User: The target is ClpS, a bacterial adaptor that delivers substrates to an ATP-dependent Clp protease. Its sequence is: MPEAPDVQKIERPTESPSRETEESLDEPWHVILYNDEIHTFDEVIGQLIKATGCSRGRAEDLAWTVHTKGKAEVFSGTFEECLRVEGVLAEIGLVTEIRG

The starting nanobody is: EVQLVESGGGLVQPGGSLRLSCAASGFTFGDHVMSWVRQAPGKGLEWVATISSSSKHIYYVDSVKGRFTISRDNAKKSLYLQMNSLRAEDTAVYYCARDISIGAVLTGKPRIAHRGQGTLVTVSS

Here is the predicted structure of the unmutated complex.
Amino acid sequence: MPEAPDVQKIERPTESPSRETEESLDEPWHVILYNDEIHTFDEVIGQLIKATGCSRGRAEDLAWTVHTKGKAEVFSGTFEECLRVEGVLAEIGLVTEIRG
Amino acid sequence: EVQLVESGGGLVQPGGSLRLSCAASGFTFGDHVMSWVRQAPGKGLEWVATISSSSKHIYYVDSVKGRFTISRDNAKKSLYLQMNSLRAEDTAVYYCARDISIGAVLTGKPRIAHRGQGTLVTVSS
Repeated sequence: MPEAPDVQKIERPTESPSRETEESLDEPWHVILYNDEIHTFDEVIGQLIKATGCSRGRAEDLAWTVHTKGKAEVFSGTFEECLRVEGVLAEIGLVTEIRG
Repeated sequence: EVQLVESGGGLVQPGGSLRLSCAASGFTFGDHVMSWVRQAPGKGLEWVATISSSSKHIYYVDSVKGRFTISRDNAKKSLYLQMNSLRAEDTAVYYCARDISIGAVLTGKPRIAHRGQGTLVTVSS
């Protein structure tokens, strides 16, 4: 007997992310960087470049967003990539969070 | 070795203006966030203003917004502070600083690794 209803399993929700499902293949993971009172702008900018490979201009934009808004999303990708980025940011004690 | 040399301080009447300059050497000036901080008699350091390496991002303590303008010239390795509408409360030694702690606005107590010897600004009738 063939099995498996070609049921919906491989058929990930075909509709565009209308936010009804949160575990789809198209939901990248995100690294959020939080503000702190300890680090300097140069320290954060340098570590962002090291962790994500972004341009200095992008790293400056992110550092200033963290300063002005309290936090910023600094990277998105696979969970494994986000763990690596978070690990590099943690080398100097930056406070981060990975969100699904 | 990092050197920062401030100049342009002096005695000025309330409502007057001064322009401070800072000459930098011993590091790649254009790769660093630069700041002005000040210390009034009997008080700790207070953060005044910060400017990003490309001048794209500039931030001021609330008490000087609209009156002070920070700027830089990377080719001349120089940092500036134009101070207008000066008040007695602006009396302090002003220091040029490389970088600044991100939380300096919240705490009022900047953490800095490198600053100059300072230049005195006195605002008095």

Where does it sit?

Reply: The target site spans a loop running from N35 to T40, a helix bearing F41 and D42, and a helical stretch with R56, E60, D61, W64 and H67. The binder's CDR1 meets target F41, D42 and R56, CDR2 covers target E60, D61 and W64, and CDR3 pairs its backbone with target H39 and F41. Numbering is sequential along each chain, not an antibody scheme. All structures and binding outcomes here are computed, not measured.

User: If we make S52Y and V105L in the binder, do we lose affinity?

Reply: Yes, predicted affinity falls sharply. Position 52 trades target W64 for F41 and E60, while L105 adds target F41 to its H67 contact. Binder T50 also loses target W64, so poorer coverage of that ring may matter, though neither replacement is isolated.

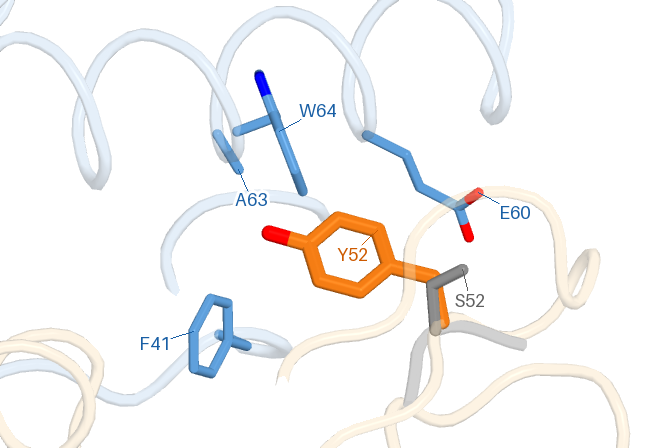
S52Y beside target F41, E60 and W64, with the old side chain gray, the new one orange and target residues blue. These views use one predicted model apiece and draw its polar contacts as dashes; the text follows the consensus of the predictions, so the two can differ.

User: Tell me whether the S52G, S101N, G103R variant gains or loses affinity for the target.

Reply: It gains predicted affinity and becomes the baseline. G52 gives up target W64, N101 stays peripheral, and R103 forms a salt bridge with target E37. Binder D31 also gains a salt bridge with target R56. Better charge pairing may help, but the replacements share the credit.

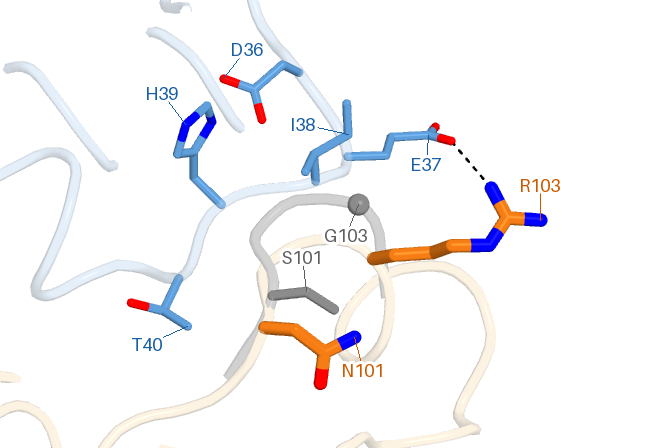
S101N and G103R near target D36, E37, H39 and T40.

User: Would N101D, V105I and I112P strengthen how the binder grips the target?

Reply: Yes, they strengthen modelled binding, and all are carried forward. I105 keeps valine's contacts with target F41 and H67 and also reaches W64, plausibly filling that aromatic patch better. Position 101 still only grazes target H39 and T40, and 112 makes no lasting contact, so the contacts explain no contribution from either.

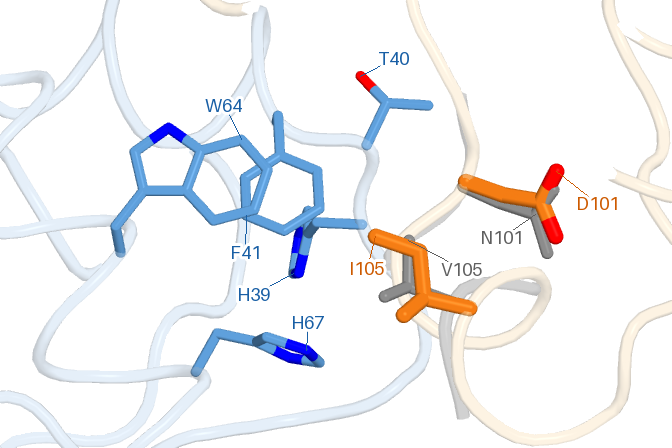
V105I and N101D with target H39, T40, F41, W64 and H67.

User: If we make T50R, K56R and Y59W, do we lose affinity?

Reply: Yes, computed affinity drops steeply. Binder R50 and W59 still meet target W64, and the new arginine at 56 retains the salt bridge to target D61. However, the binder shifts, and its I100 and I102 lose their backbone hydrogen bonds to target F41 and H39. A bulkier CDR2 may pull CDR3 out of register.

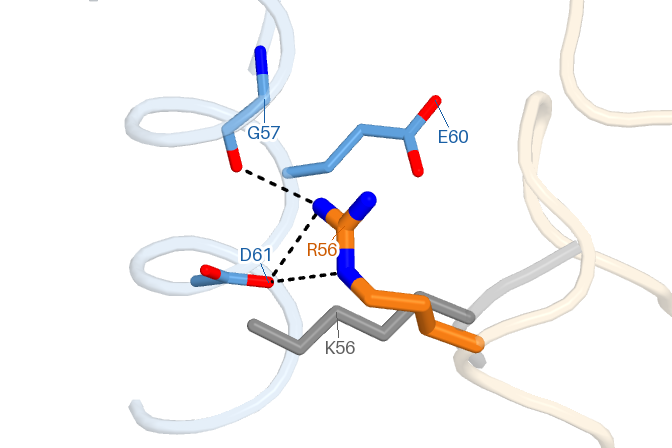
Binder K56R beside target G57, E60 and D61.

User: Does the G52A, S53K, I105M variant gain or lose affinity?

Reply: It is predicted to lose a great deal, and no reliable bound arrangement emerges. Binder S53 normally hydrogen-bonds to target R56 and E60. A long, positive lysine may fit poorly beside that arginine, but there are no trustworthy new contacts to confirm this.

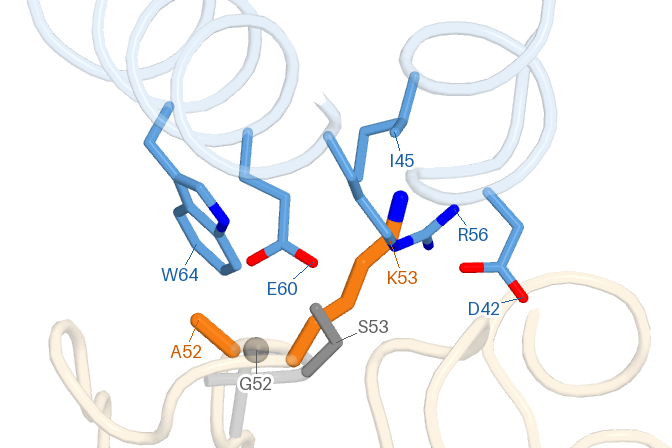
S53K and G52A laid onto the baseline pose, near target R56, E60 and W64.

User: Would R103G with I105V strengthen the grip?

Reply: No, predicted binding stays roughly where it is, and the baseline stands. G103 replaces the salt bridge to target E37 with a backbone hydrogen bond, while V105 loses target W64. Either the new bond compensates or those side-chain contacts matter little.

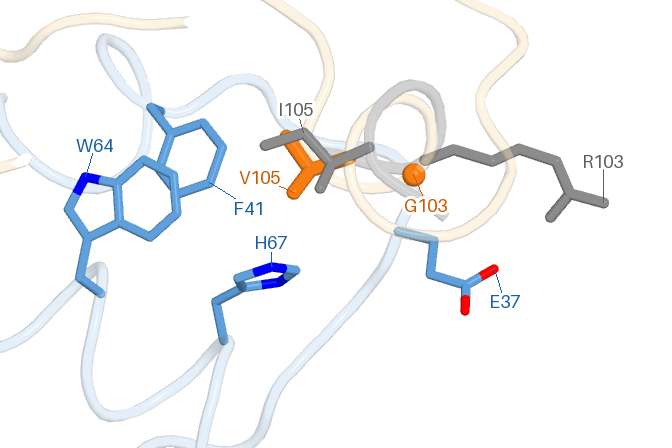
I105V and R103G with target E37, F41, W64 and H67.

User: If we make H32E and G52R, do we lose affinity?

Reply: Yes, expected affinity falls heavily, and the binder cannot be placed with confidence. In the baseline, binder H32 hydrogen-bonds to target D42, which glutamate could repel. Arginine might also crowd the space beside target E60. Both explanations are inferences.

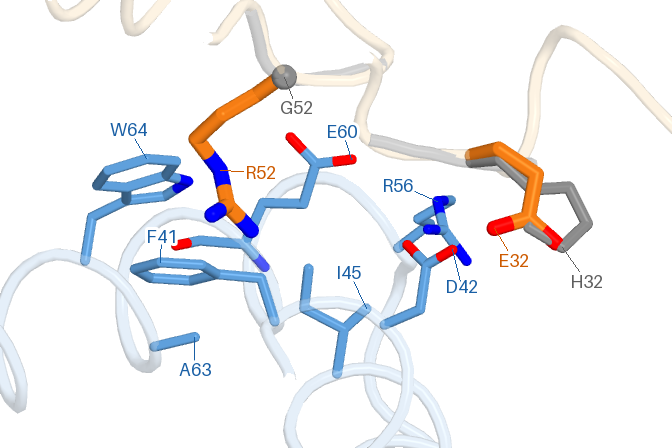
G52R and H32E laid onto the baseline pose, near target F41, D42, E60 and W64.

User: Tell me whether the I100H, R103K variant gains or loses affinity.

Reply: It loses much of its predicted affinity. H100 gives up isoleucine's packing and backbone bond with target F41, and K103 leaves target E37 for I38 and T40. Binder I102 also loses its backbone bond to target H39, suggesting that CDR3 no longer lies properly along the site.

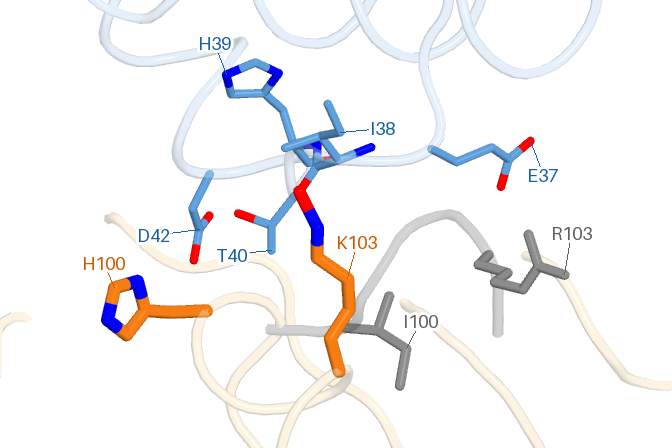
R103K and I100H near target E37, I38, T40 and D42, with the old binder laid onto the new pose.

User: Would V33L, K56S and R103G tighten the binder's hold?

Reply: No, they weaken the modelled grip. L33 adds contact with target W64, but S56 and G103 give up salt bridges to target D61 and E37. Since R103G is tolerated alongside I105V, suspicion falls more on the lost lysine or the larger residue at 33.

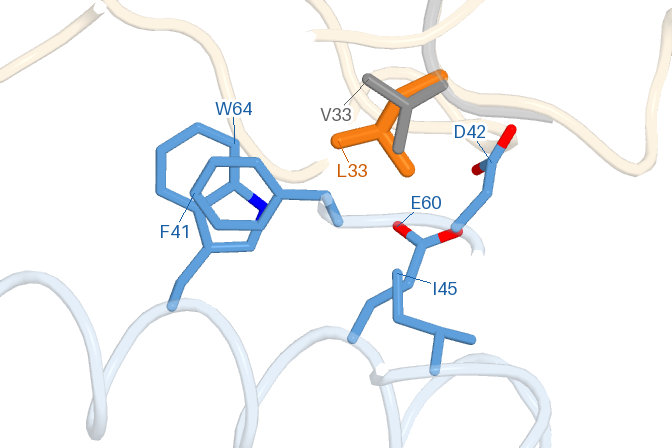
V33L among target F41, D42 and W64.

User: If we make G52R, K56L and D101T, does affinity suffer?

Reply: Yes, predicted affinity falls a long way, with no dependable placement of the binder. Leucine cannot keep the salt bridge to target D61. Arginine at binder position 52 again accompanies an uncertain complex, which suggests a poor fit without isolating it.

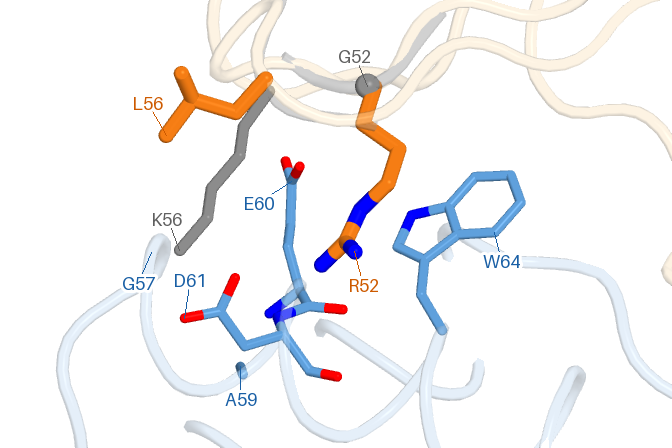
G52R and K56L laid onto the baseline pose, near target E60, D61 and W64.

User: Does the D31Y, V33W, I102W variant gain or lose affinity?

Reply: It loses heavily in the prediction. W33 reaches target I45, E60 and W64, while W102 trades packing against target H39 and T40 for N35, D36, V44 and V66. Position 31 loses its backbone bond to target R56, as binder S53 does with target E60. The large rings may disturb the polar fit despite touching more surface.

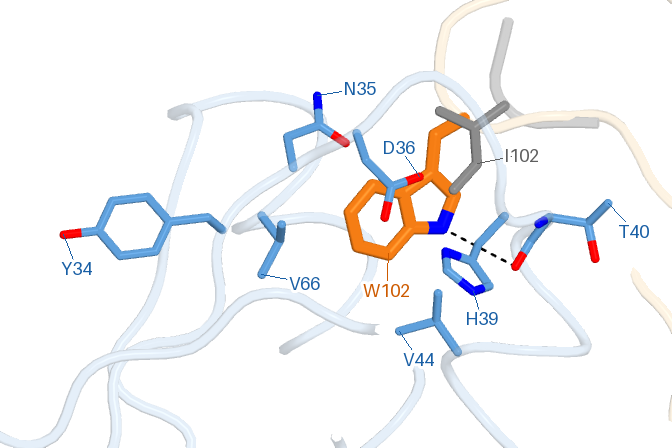
I102W among target N35, D36, H39, V44 and V66.

User: Would D31T, S53T and I102L strengthen the grip?

Reply: No, computed binding is far weaker. L102 preserves isoleucine's contacts and adds target V44 and H67, but both threonines lose the hydrogen bonds their predecessors make to target R56. Releasing that arginine is a plausible cause, although leucine's different shape could also contribute.

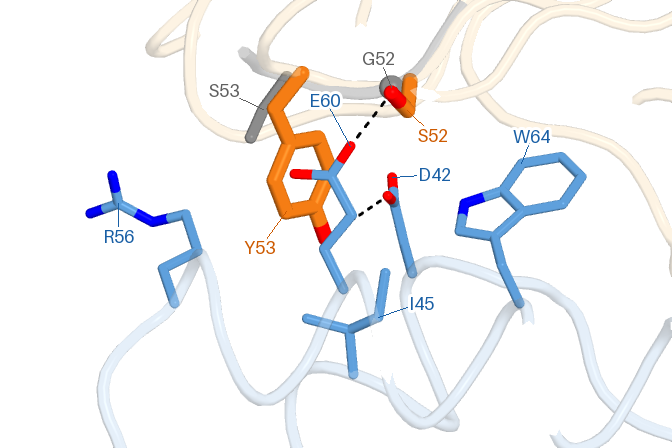
I102L with target H39, T40, F41, V44 and H67.

User: If we make G52S and S53Y, do we lose affinity?

Reply: Yes, predicted affinity drops sharply. S52 gains a hydrogen bond to target E60, and Y53 gains one to target D42. Yet tyrosine merely rests against target R56 and E60, where serine hydrogen-bonds, and binder D31 loses its bond to target R56. This polar spot seems to suit a small side chain.

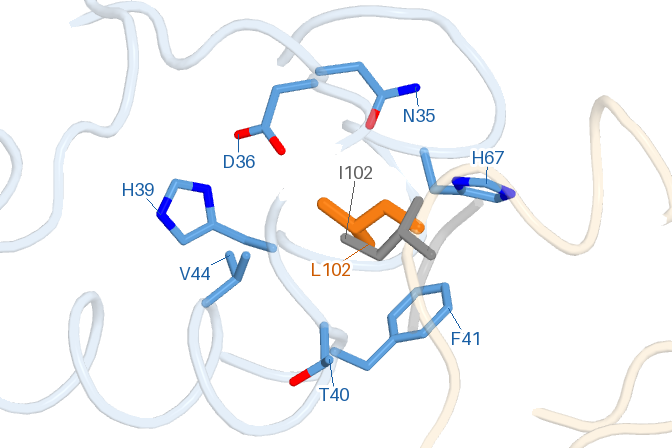
S53Y and G52S near target D42, I45, R56, E60 and W64.

User: Tell me whether the D31L, D99E, I102F variant gains or loses affinity.

Reply: It loses modelled affinity by a wide margin. E99 lacks aspartate's hydrogen bonds to target T40 and the backbone of F41 and D42, perhaps because it is too long. Binder I100 and L31 also lack the baseline's backbone bonds to target F41 and R56. New contacts from F102 to target N35 and V44 evidently do not compensate.

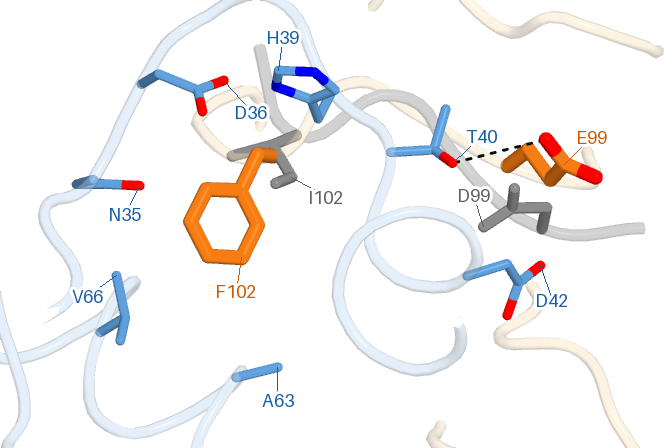
I102F and D99E with target N35, H39, T40 and D42.

User: Would G52F and Y59L strengthen how the binder grips the target?

Reply: Yes, they strengthen predicted binding, and this variant becomes the baseline. Where glycine only brushes target E60, F52 nestles against target F41, I45, E60 and W64. L59 keeps target W64 and exchanges T68 for F41. Binder T50 and I105 lose target W64, but filling this largely hydrophobic hollow probably outweighs that. The gain belongs to the pair.

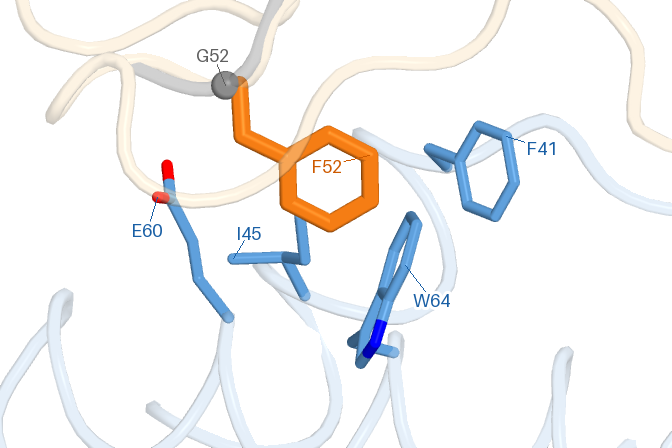
G52F among target F41, I45, E60 and W64.

User: If we make S53T and D99T, do we lose affinity?

Reply: Yes, the predicted loss is large. T53 holds target E60 but drops the bond to target R56. T99 still touches target T40 but makes none of aspartate's hydrogen bonds, and neighbouring binder I100 comes away from target F41. Either replacement could be costly.

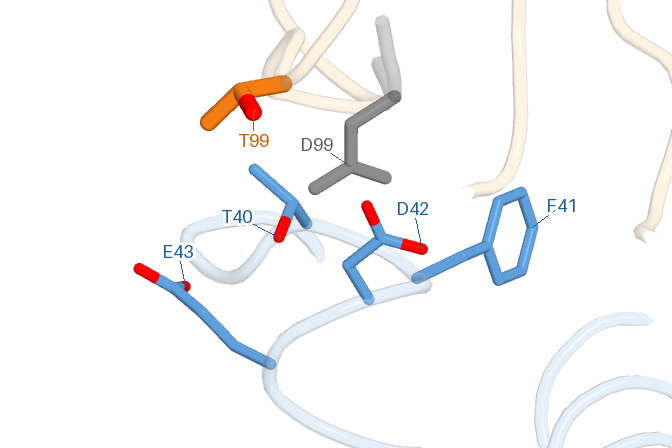
D99T beside target T40, F41, D42 and E43.

User: Does the D99N, R103Q variant gain or lose affinity?

Reply: It loses computed affinity. Q103 stays against target E37 and adds a backbone bond. N99 removes a negative charge close to target D42, yet loses the hydrogen bonds to target T40, F41 and D42, and binder I100 again releases target F41. Aspartate probably earns its place by capping the backbone amides at the start of that helix.

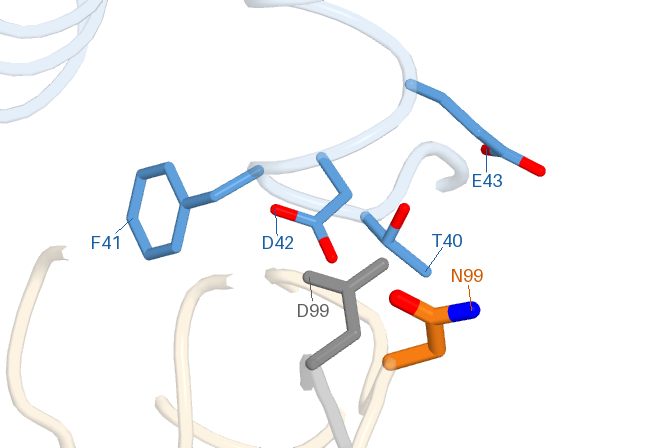
D99N beside target T40, F41, D42 and E43.

User: Which design is best overall, and what does this target want from a binder?

Reply: The best carries S52F, Y59L, S101D, G103R, V105I and I112P relative to the start. It is predicted to bind far better, with a confidently modelled interface.

Its sequence is: EVQLVESGGGLVQPGGSLRLSCAASGFTFGDHVMSWVRQAPGKGLEWVATIFSSSKHILYVDSVKGRFTISRDNAKKSLYLQMNSLRAEDTAVYYCARDIDIRAILTGKPRPAHRGQGTLVTVSS

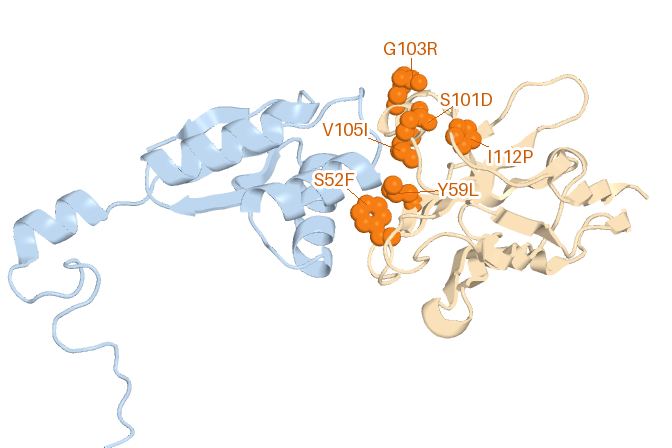
The final complex, with the target pale blue, the binder pale orange and side chains that differ from the start as orange spheres.

The predictions favor hydrophobic cover over target F41, I45 and W64, supplied by binder F52 and L59, with V33 and I105 also meeting F41. They favor aspartate at binder position 99 and isoleucines at 100 and 102, whose backbones pair with target F41 and H39. Around that core, they favor keeping the polar links: binder H32 to target D42, a small S53 to target R56 and E60, the D31 backbone to target R56, and K56 and H57 to target D61. Binder position 103 looks more forgiving.

Because the replacements come in groups, the warnings are inferences. The predictions disfavor arginine at binder position 52, anything larger than serine at 53, even close substitutes for D99, and aromatic bulk at 102. Extra contact tends not to pay when it costs the CDR3 backbone pairing or the hydrogen bonds to target R56.